The target was an HMA domain-containing protein from unclassified Collinsella.

Target sequence: MPHYPYSDELLIGGMSCCGCAQNVTNALNALDGIWATVTYTDHTACIRSKNPIDREVLEAAVRDAGYYVIKP

Starting minibinder: SSKERMEKILREFKRAIDEGKSPSTLISILESLAKAAEADPEVGRAINRIVRMAKKYENLSDKKFRKLARQLYDALKSIIKQVD

Backbone model:
Amino acid sequence: MPHYPYSDELLIGGMSCCGCAQNVTNALNALDGIWATVTYTDHTACIRSKNPIDREVLEAAVRDAGYYVIKP
Amino acid sequence: SSKERMEKILREFKRAIDEGKSPSTLISILESLAKAAEADPEVGRAINRIVRMAKKYENLSDKKFRKLARQLYDALKSIIKQVD
């Protein structure tokens, strides 16, 4: 795990199996300067970032992978 | 069983959403679900996280809160499925 200074957590909707967690993980880690792990059991993506986090960029990556971020 | 109790409460949550119950009523049902999940630490932690998120946004309009609640319902279905 890189020692990136910025962090965030996302609650992920639309995951129906543990393979889904890997898909979200892969999608988030494709972003430059992002290190992500997704825990299927609690539906949480843990994000570390080299630069200040633009949450909309994270959300778009999750949507493009076929899932969504749970938010108001 | 614990899973059957959680599923019953989850059905109650869904009905309350559909009936347009208030955020405080919906949160109360989620708290009951968290209590029913106490015997399963991993599931209990996940449900408690959802309860905390719901409480954080209790002051949203009823319409916005209900939209959030539907998303939480879908996540809860998946979480409870793993019990057993």
């Amino acid at each position: 795990m890189p020692h990136y200074p910025y962090s965030d957590e996302l609650l992920i909707g639309g995951m129906s199996c543990c393979g889904c967690a890997q898909n979200v993980t892969n999608a988030l880690n494709a972003l430059d300067g992002i290190w992500a792990t997704v825990t299927y059991t609690d539906h949480t993506a843990c994000i570390r970032s080299k630069n200040p986090i633009d949450r909309e960029v994270l959300e778009a990556a999750v949507r493009d992978a076929g899932y969504y971020v749970i938010k108001p | 069983s614990s899973k059957e109790r959680m599923e019953k409460i989850l059905r109650e949550f869904k009905r309350a959403i559909d009936e347009g119950k208030s955020p405080s009523t919906l949160i109360s049902i989620l708290e009951s679900l968290a209590k029913a999940a106490e015997a399963d630490p991993e599931v209990g932690r996940a449900i408690n996280r959802i309860v905390r998120m719901a409480k954080k946004y209790e002051n949203l309009s009823d319409k916005k809160f209900r939209k959030l609640a539907r998303q939480l319902y879908d996540a809860l279905k998946s979480i409870i499925k793993q019990v057993d």

All structures and binding outcomes described here were predicted by a computational model, and none was measured.

The first mutant, A75S/Q82N, altered helix 4 of the binder, where A75 grazed the target's H43 and I70, and Q82 lay against its T41. It ranked worse than the starting design, which remained the parent. The model could not place the mutant reliably, so there were no new contacts to show whether the added hydroxyl or the shortened amide was responsible.

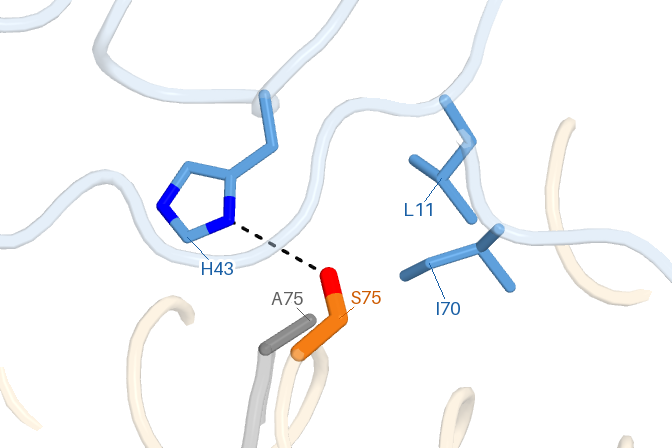
A75S near target L11, H43 and I70, with the old side chain in gray, the new one in orange and target residues in blue. Each close-up shows one of several predicted models, with close polar atoms joined by dashes; only those that persist from model to model count as bonds in the text.

A75V/S78Q changed the same alanine together with S78, which rested on target H43 and hydrogen bonded to it and to the backbone of target M15. Predicted affinity rose, and this mutant became the parent. V75 packed against the target's H43 and I70, and Q78 against its S16, although the serine's hydrogen bonds were gone, as was that from binder Q71 to the target K71 backbone. Valine may have filled space that alanine left open, but neither mutation was tested alone.

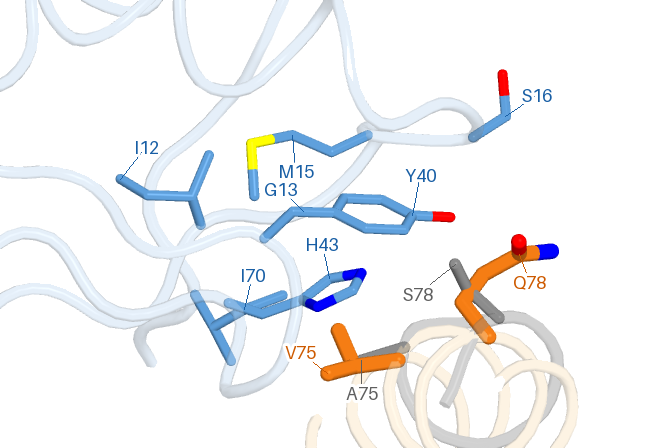
S78Q and A75V among target I12, G13, M15, S16, Y40, H43 and I70.

In helix 3, A46L enlarged an alanine that sat against target D42. By the model, this mutant was less likely to bind. Leucine kept the contact, and hydrogen bonds appeared from binder Q71 to the target K71 backbone and from binder Q82 to target H43. However, binder R49 lost its salt bridge to D42, and binder I50 came away from target L11, suggesting that the extra bulk disturbed its neighbours.

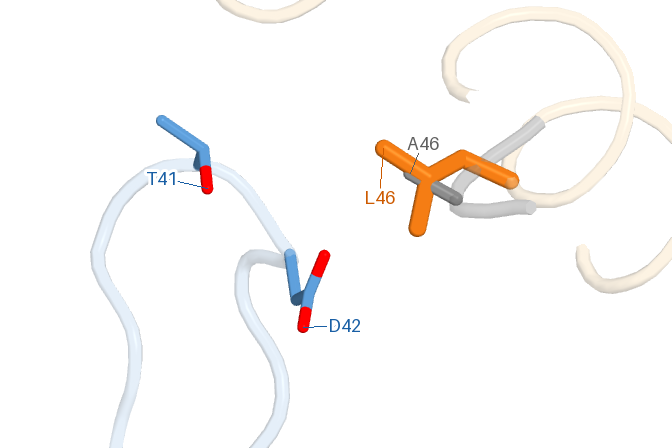
A46L beside target T41 and D42.

R49Q replaced the arginine that formed salt bridges with the target's E9 and D42. The mutation was predicted to diminish binding. Glutamine touched and hydrogen bonded to target T44 instead, while binder Q82 lost its packing against target T41 and its hydrogen bond to that residue's backbone. A neutral amide was probably a poor substitute for a positive charge between acidic side chains.

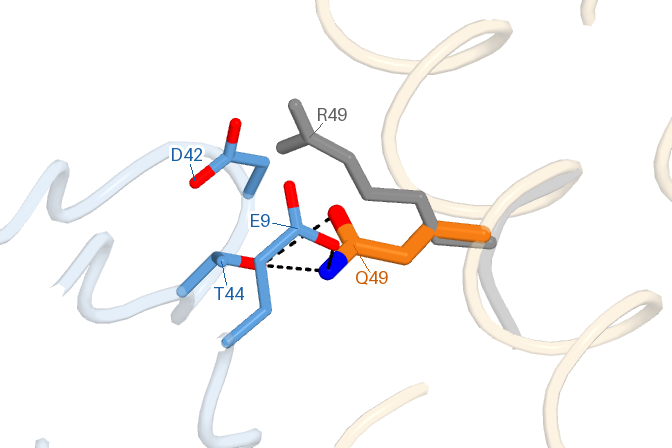
R49Q with target E9, D42 and T44.

R49E/L60I reversed the charge of that arginine and also changed a loop leucine that leaned on target P72. The pair ranked below the parent. I60 still met P72, but E49 lay close to the similarly charged target E9, and binder I50 lost its packing with target L11. Repulsion was a plausible cause, though a contribution from L60I could not be excluded.

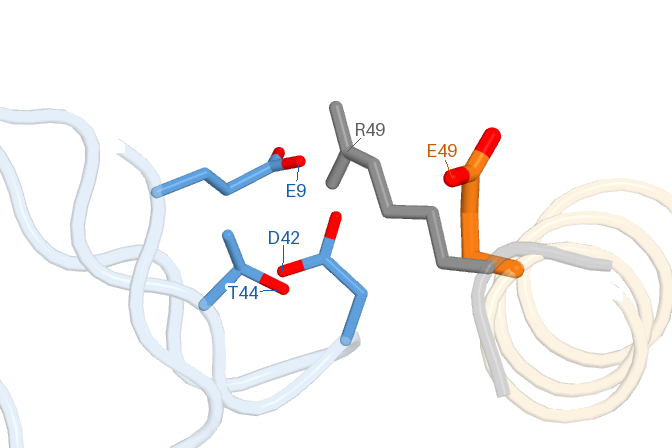
R49E near target E9, D42 and T44.

In R49M/Q71R, the salt-bridging arginine became methionine, and an arginine replaced the helix 4 glutamine that lay against target I70. The predicted loss was large, and no dependable binding arrangement emerged. Removing the charge at position 49 may again have been costly, but its effect could not be separated from that of Q71R.

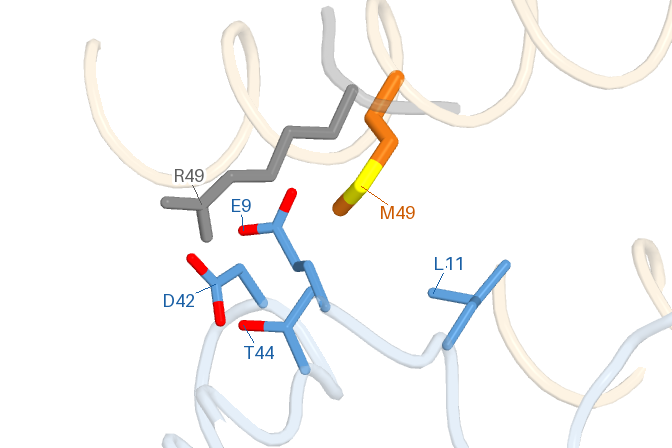
R49M alongside target E9, L11, D42 and T44.

L60Y put an aromatic ring in place of the loop leucine touching target P72. Predicted affinity fell. Tyrosine rested on the same proline and found no additional partner, so the contacts did not explain the decline.

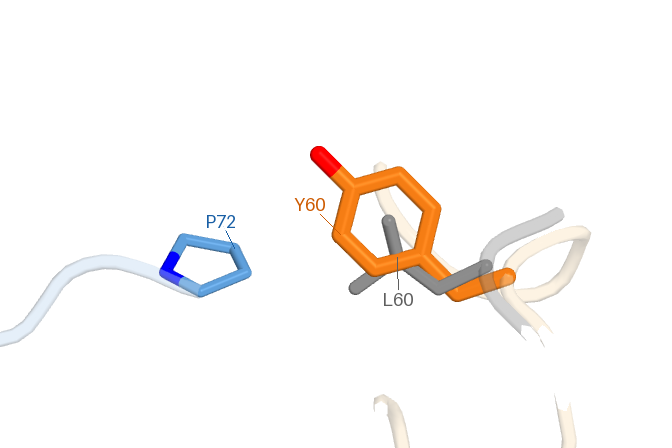
L60Y next to target P72.

A46I/Q82L changed both the alanine beside target D42 and the glutamine that packed against target T41 and hydrogen bonded to its side chain and backbone. The model judged this mutant less likely to bind. I46 stayed against D42, whose salt bridge passed from binder R49 to binder R45, while L82 lay on target Y40 without the former hydrogen bonds. As in A46L, a larger residue at 46 accompanied the separation of R49 from D42, although the loss of polarity at 82 could also have mattered.

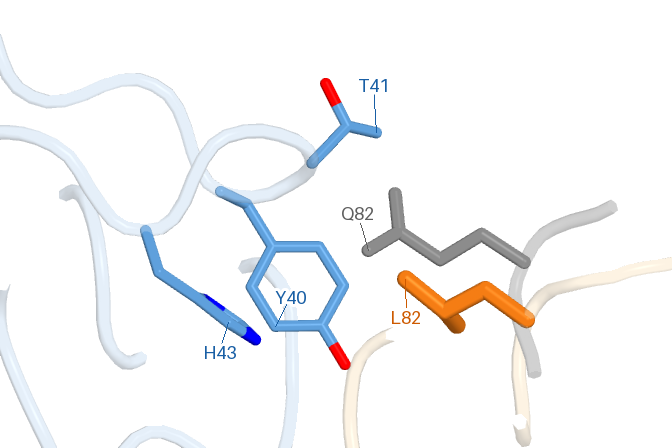
Q82L with target Y40, T41 and H43.

I50F/M53I/L68E altered binder residues on helices 3 and 4: I50 contacted target L11, M53 contacted target I70, and L68 only brushed the target's I70, K71 and P72. The mutant ranked far worse, and its position on the target was uncertain. Reshaped side chains may have fitted the hydrophobic patch poorly, or a carboxylate may have been unwelcome at its edge.

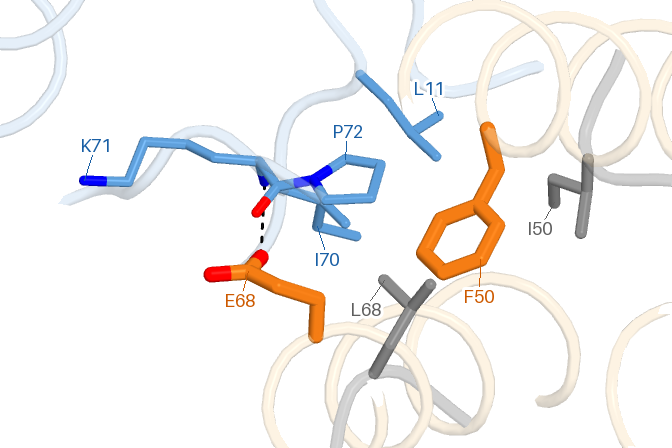
L68E and I50F near target L11, I70, K71 and P72.

A46R/I50Y placed larger side chains on successive turns of helix 3, where alanine had met target D42 and isoleucine target L11. Predicted affinity dropped steeply. The model gave no trustworthy complex, but crowding would be consistent with the earlier mutants that enlarged either position.

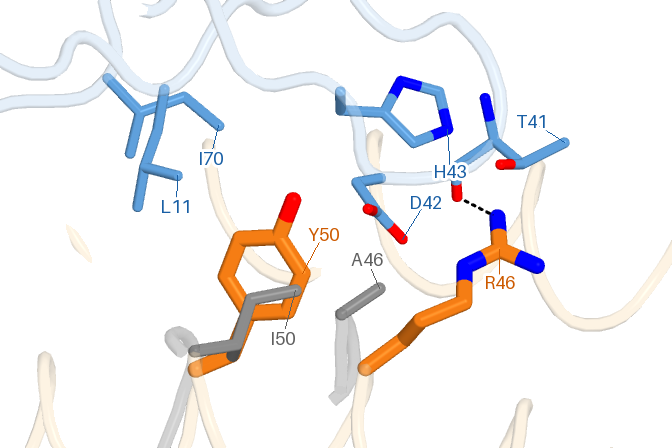
A46R and I50Y with target L11, T41, D42, H43 and I70.

Q82F changed only the glutamine that touched and hydrogen bonded to target T41. The result was a predicted loss. Phenylalanine lay against the target's Y40 and T41, but its ring could not replace the hydrogen bonds, which suggested that nonpolar contact alone was insufficient here.

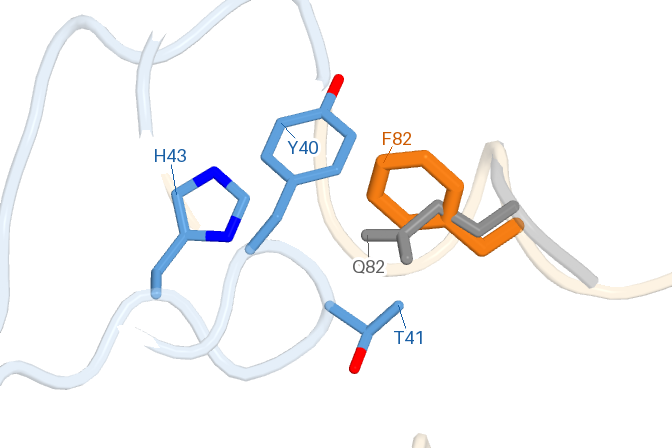
Q82F beside target Y40, T41 and H43.

R45K/I79K introduced lysines at binder R45, which had no lasting contact with the target, and at binder I79, which rested on target H43. By the model, the mutant was far less likely to bind, and it could not be placed with confidence. Exchanging a hydrophobic contact for a charged side chain made I79K the likelier cause, though it was not tested separately.

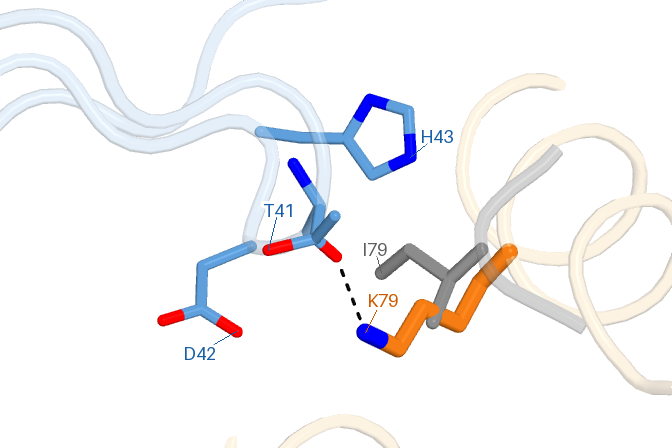
I79K near target T41, D42 and H43.

K35R/M53F/R66A combined a change to the methionine lying on target I70 with changes in helices 2 and 4, at residues that did not consistently touch the target. It was predicted to boost binding greatly, and all three mutations passed into the new parent. F53 spanned the target's L11 and I70, while R35 and A66 still had no steady partner. Binder L68 now packed against target K71 and P72, and binder Q71 regained its hydrogen bond to the K71 backbone. Fuller coverage of the hydrophobic patch by the ring was the simplest explanation, although indirect effects of the other mutations remained possible.

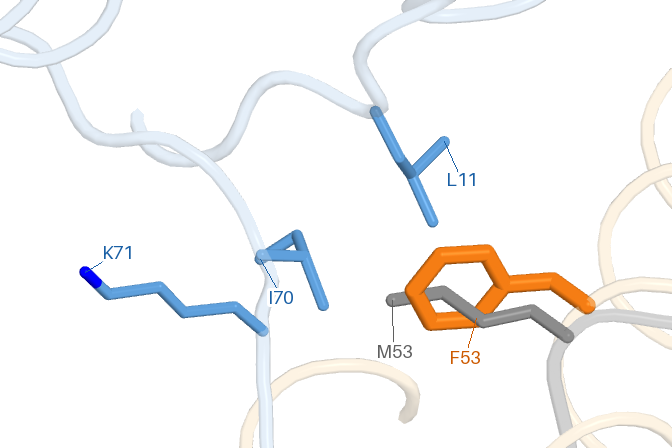
M53F with target L11, I70 and K71.

R45Y/A46T/V75Y replaced an arginine lacking a steady partner, the alanine against target D42, and the valine against target H43 and I70. This mutant ranked far below its parent and yielded no reliable complex. Tyrosine may have been too large for the space that suited valine, and threonine added bulk at 46, but the individual effects were unresolved.

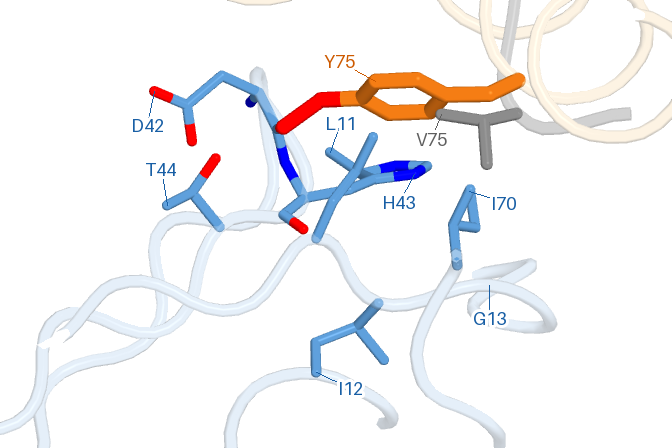
V75Y among target L11, I12, G13, D42, H43, T44 and I70.

F53M/Y57R/Q82M restored methionine in place of the ring over target L11 and I70, and also replaced the tyrosine on target P72 and the glutamine now lying on target Y40 and T41. A large predicted loss followed, with no well-defined binding arrangement. Removing aromatic packing from helix 3 could account for it, as could, in part, the nonpolar residue at 82.

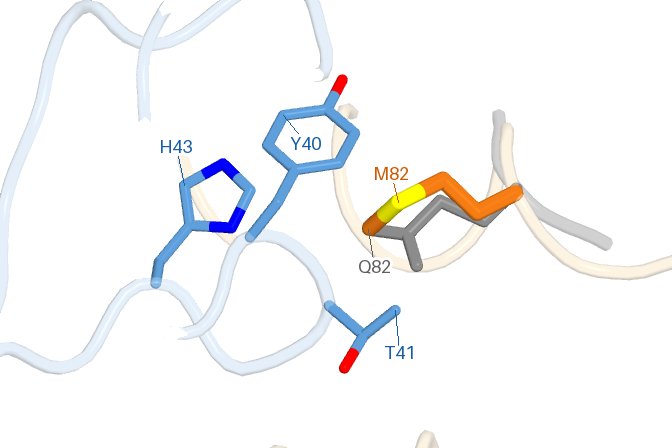
Q82M near target Y40, T41 and H43.

Q71W exchanged the binder glutamine that contacted target I70 and hydrogen bonded to the target K71 backbone. Predicted affinity fell sharply. Tryptophan still touched I70 but lacked the hydrogen bond, and binder L68 lost its packing with target P72, although binder R49 gained some with target D42. Since an earlier parent had managed without that bond, the bulk of the indole probably contributed.

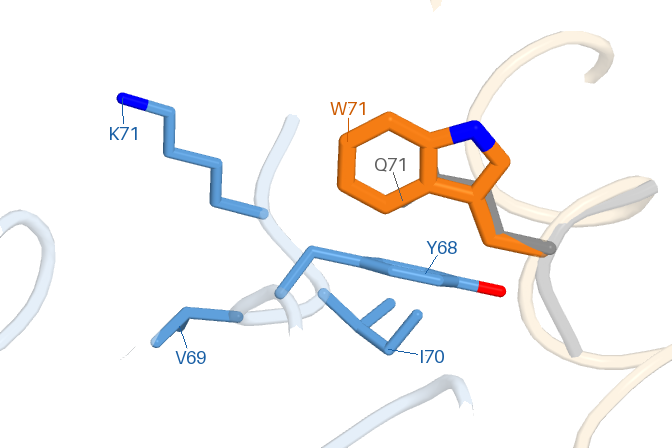
Q71W alongside target Y68, V69, I70 and K71.

A46G/R49F/L60F altered the alanine at target D42, the arginine bridging target E9 and D42 while touching T44, and the leucine at target P72. Together they were predicted to diminish binding severely. G46 scarcely reached D42, F49 lay across the target's E9, L11 and T44, and F60 stayed on P72, while binder L68 no longer packed against target K71 and P72. The new aromatic contacts apparently could not make up for the missing salt bridges and packing.

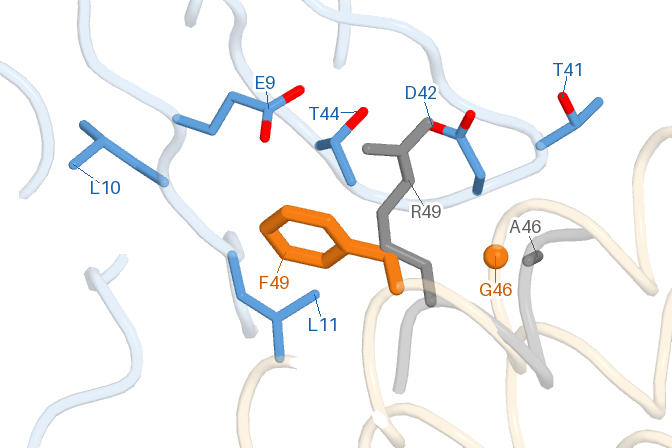
R49F and A46G with target E9, L10, L11, T41, D42 and T44.

Q82D substituted a shorter, acidic side chain for the glutamine resting on target Y40 and T41. It brought a predicted gain and was carried forward. D82 both touched and hydrogen bonded to Y40, although binder A46 no longer packed against target D42. A carboxylate is a good acceptor for a tyrosine hydroxyl, which may explain why it fared better than the nonpolar replacements. Asparagine, similar in length but neutral, had been tried only alongside A75S.

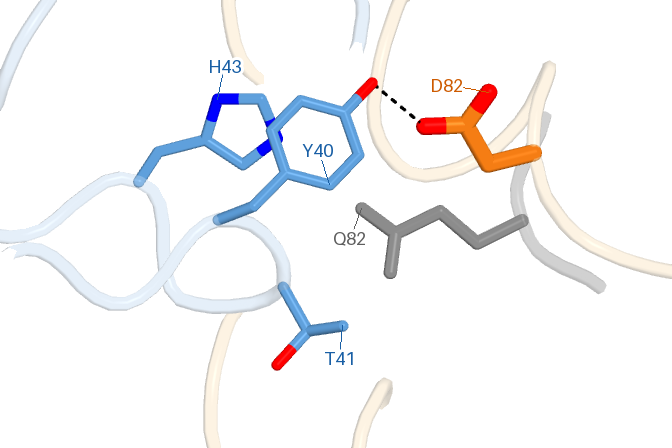
Q82D beside target Y40, T41 and H43.

S2A/A39P changed a serine in helix 1 and an alanine in a loop, neither in regular contact with the target. Predicted affinity was essentially unchanged, and the parent was retained. The new residues did not engage the target either, which probably explained the lack of effect.

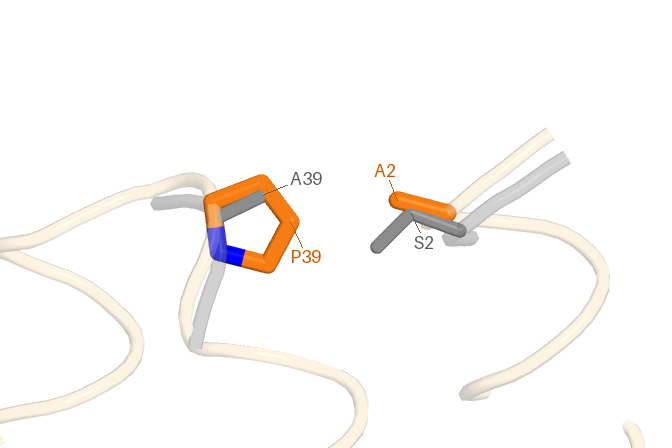
S2A and A39P, with no target residue near enough to be drawn.

The best design overall was therefore the Q82D mutant, which carried K35R/M53F/R66A/A75V/S78Q/Q82D relative to the start. It ranked far better than the starting design, and its interface was modelled with confidence.

Final sequence: SSKERMEKILREFKRAIDEGKSPSTLISILESLARAAEADPEVGRAINRIVRFAKKYENLSDKKFAKLARQLYDVLKQIIKDVD

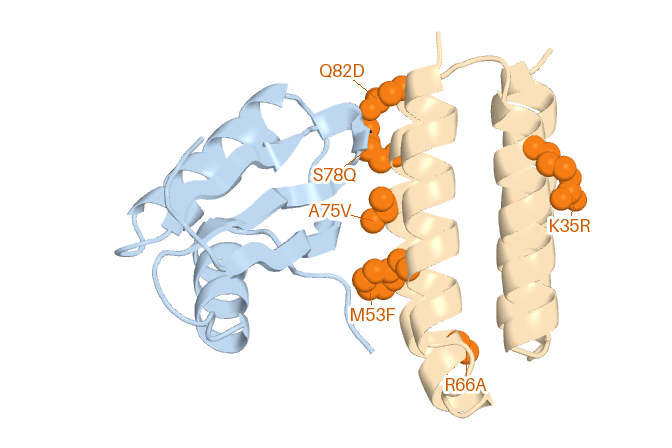
The final complex, with the target in pale blue, the binder in pale orange and side chains that differ from the start as orange spheres.

Taken together, the predictions favored a binder that covered the target's L11 and I70 with well-fitted hydrophobic side chains: isoleucine at 50, phenylalanine at 53 and valine at 75, the latter two supported only in combination with other mutations. Beside this patch they favored arginine at binder position 49 to pair with target E9 and D42, with binder R45 also reaching D42 in the final design. The target's C-terminal end was held by binder Y57, L60 and L68 around P72, and by a glutamine at 71 that could hydrogen bond to the target backbone. On the other side, binder Q78 and I79 lay against target H43, and the polar Q78 and D82 hydrogen bonded to target Y40. The model disfavored removing or reversing the positive charge at 49, enlarging the alanine at 46, and placing aromatic rings at 60, 71 or 82. On the weaker evidence of combined mutations, it also disfavored rings at 50 or 75 and charged residues at the packing positions 57, 68 and 79.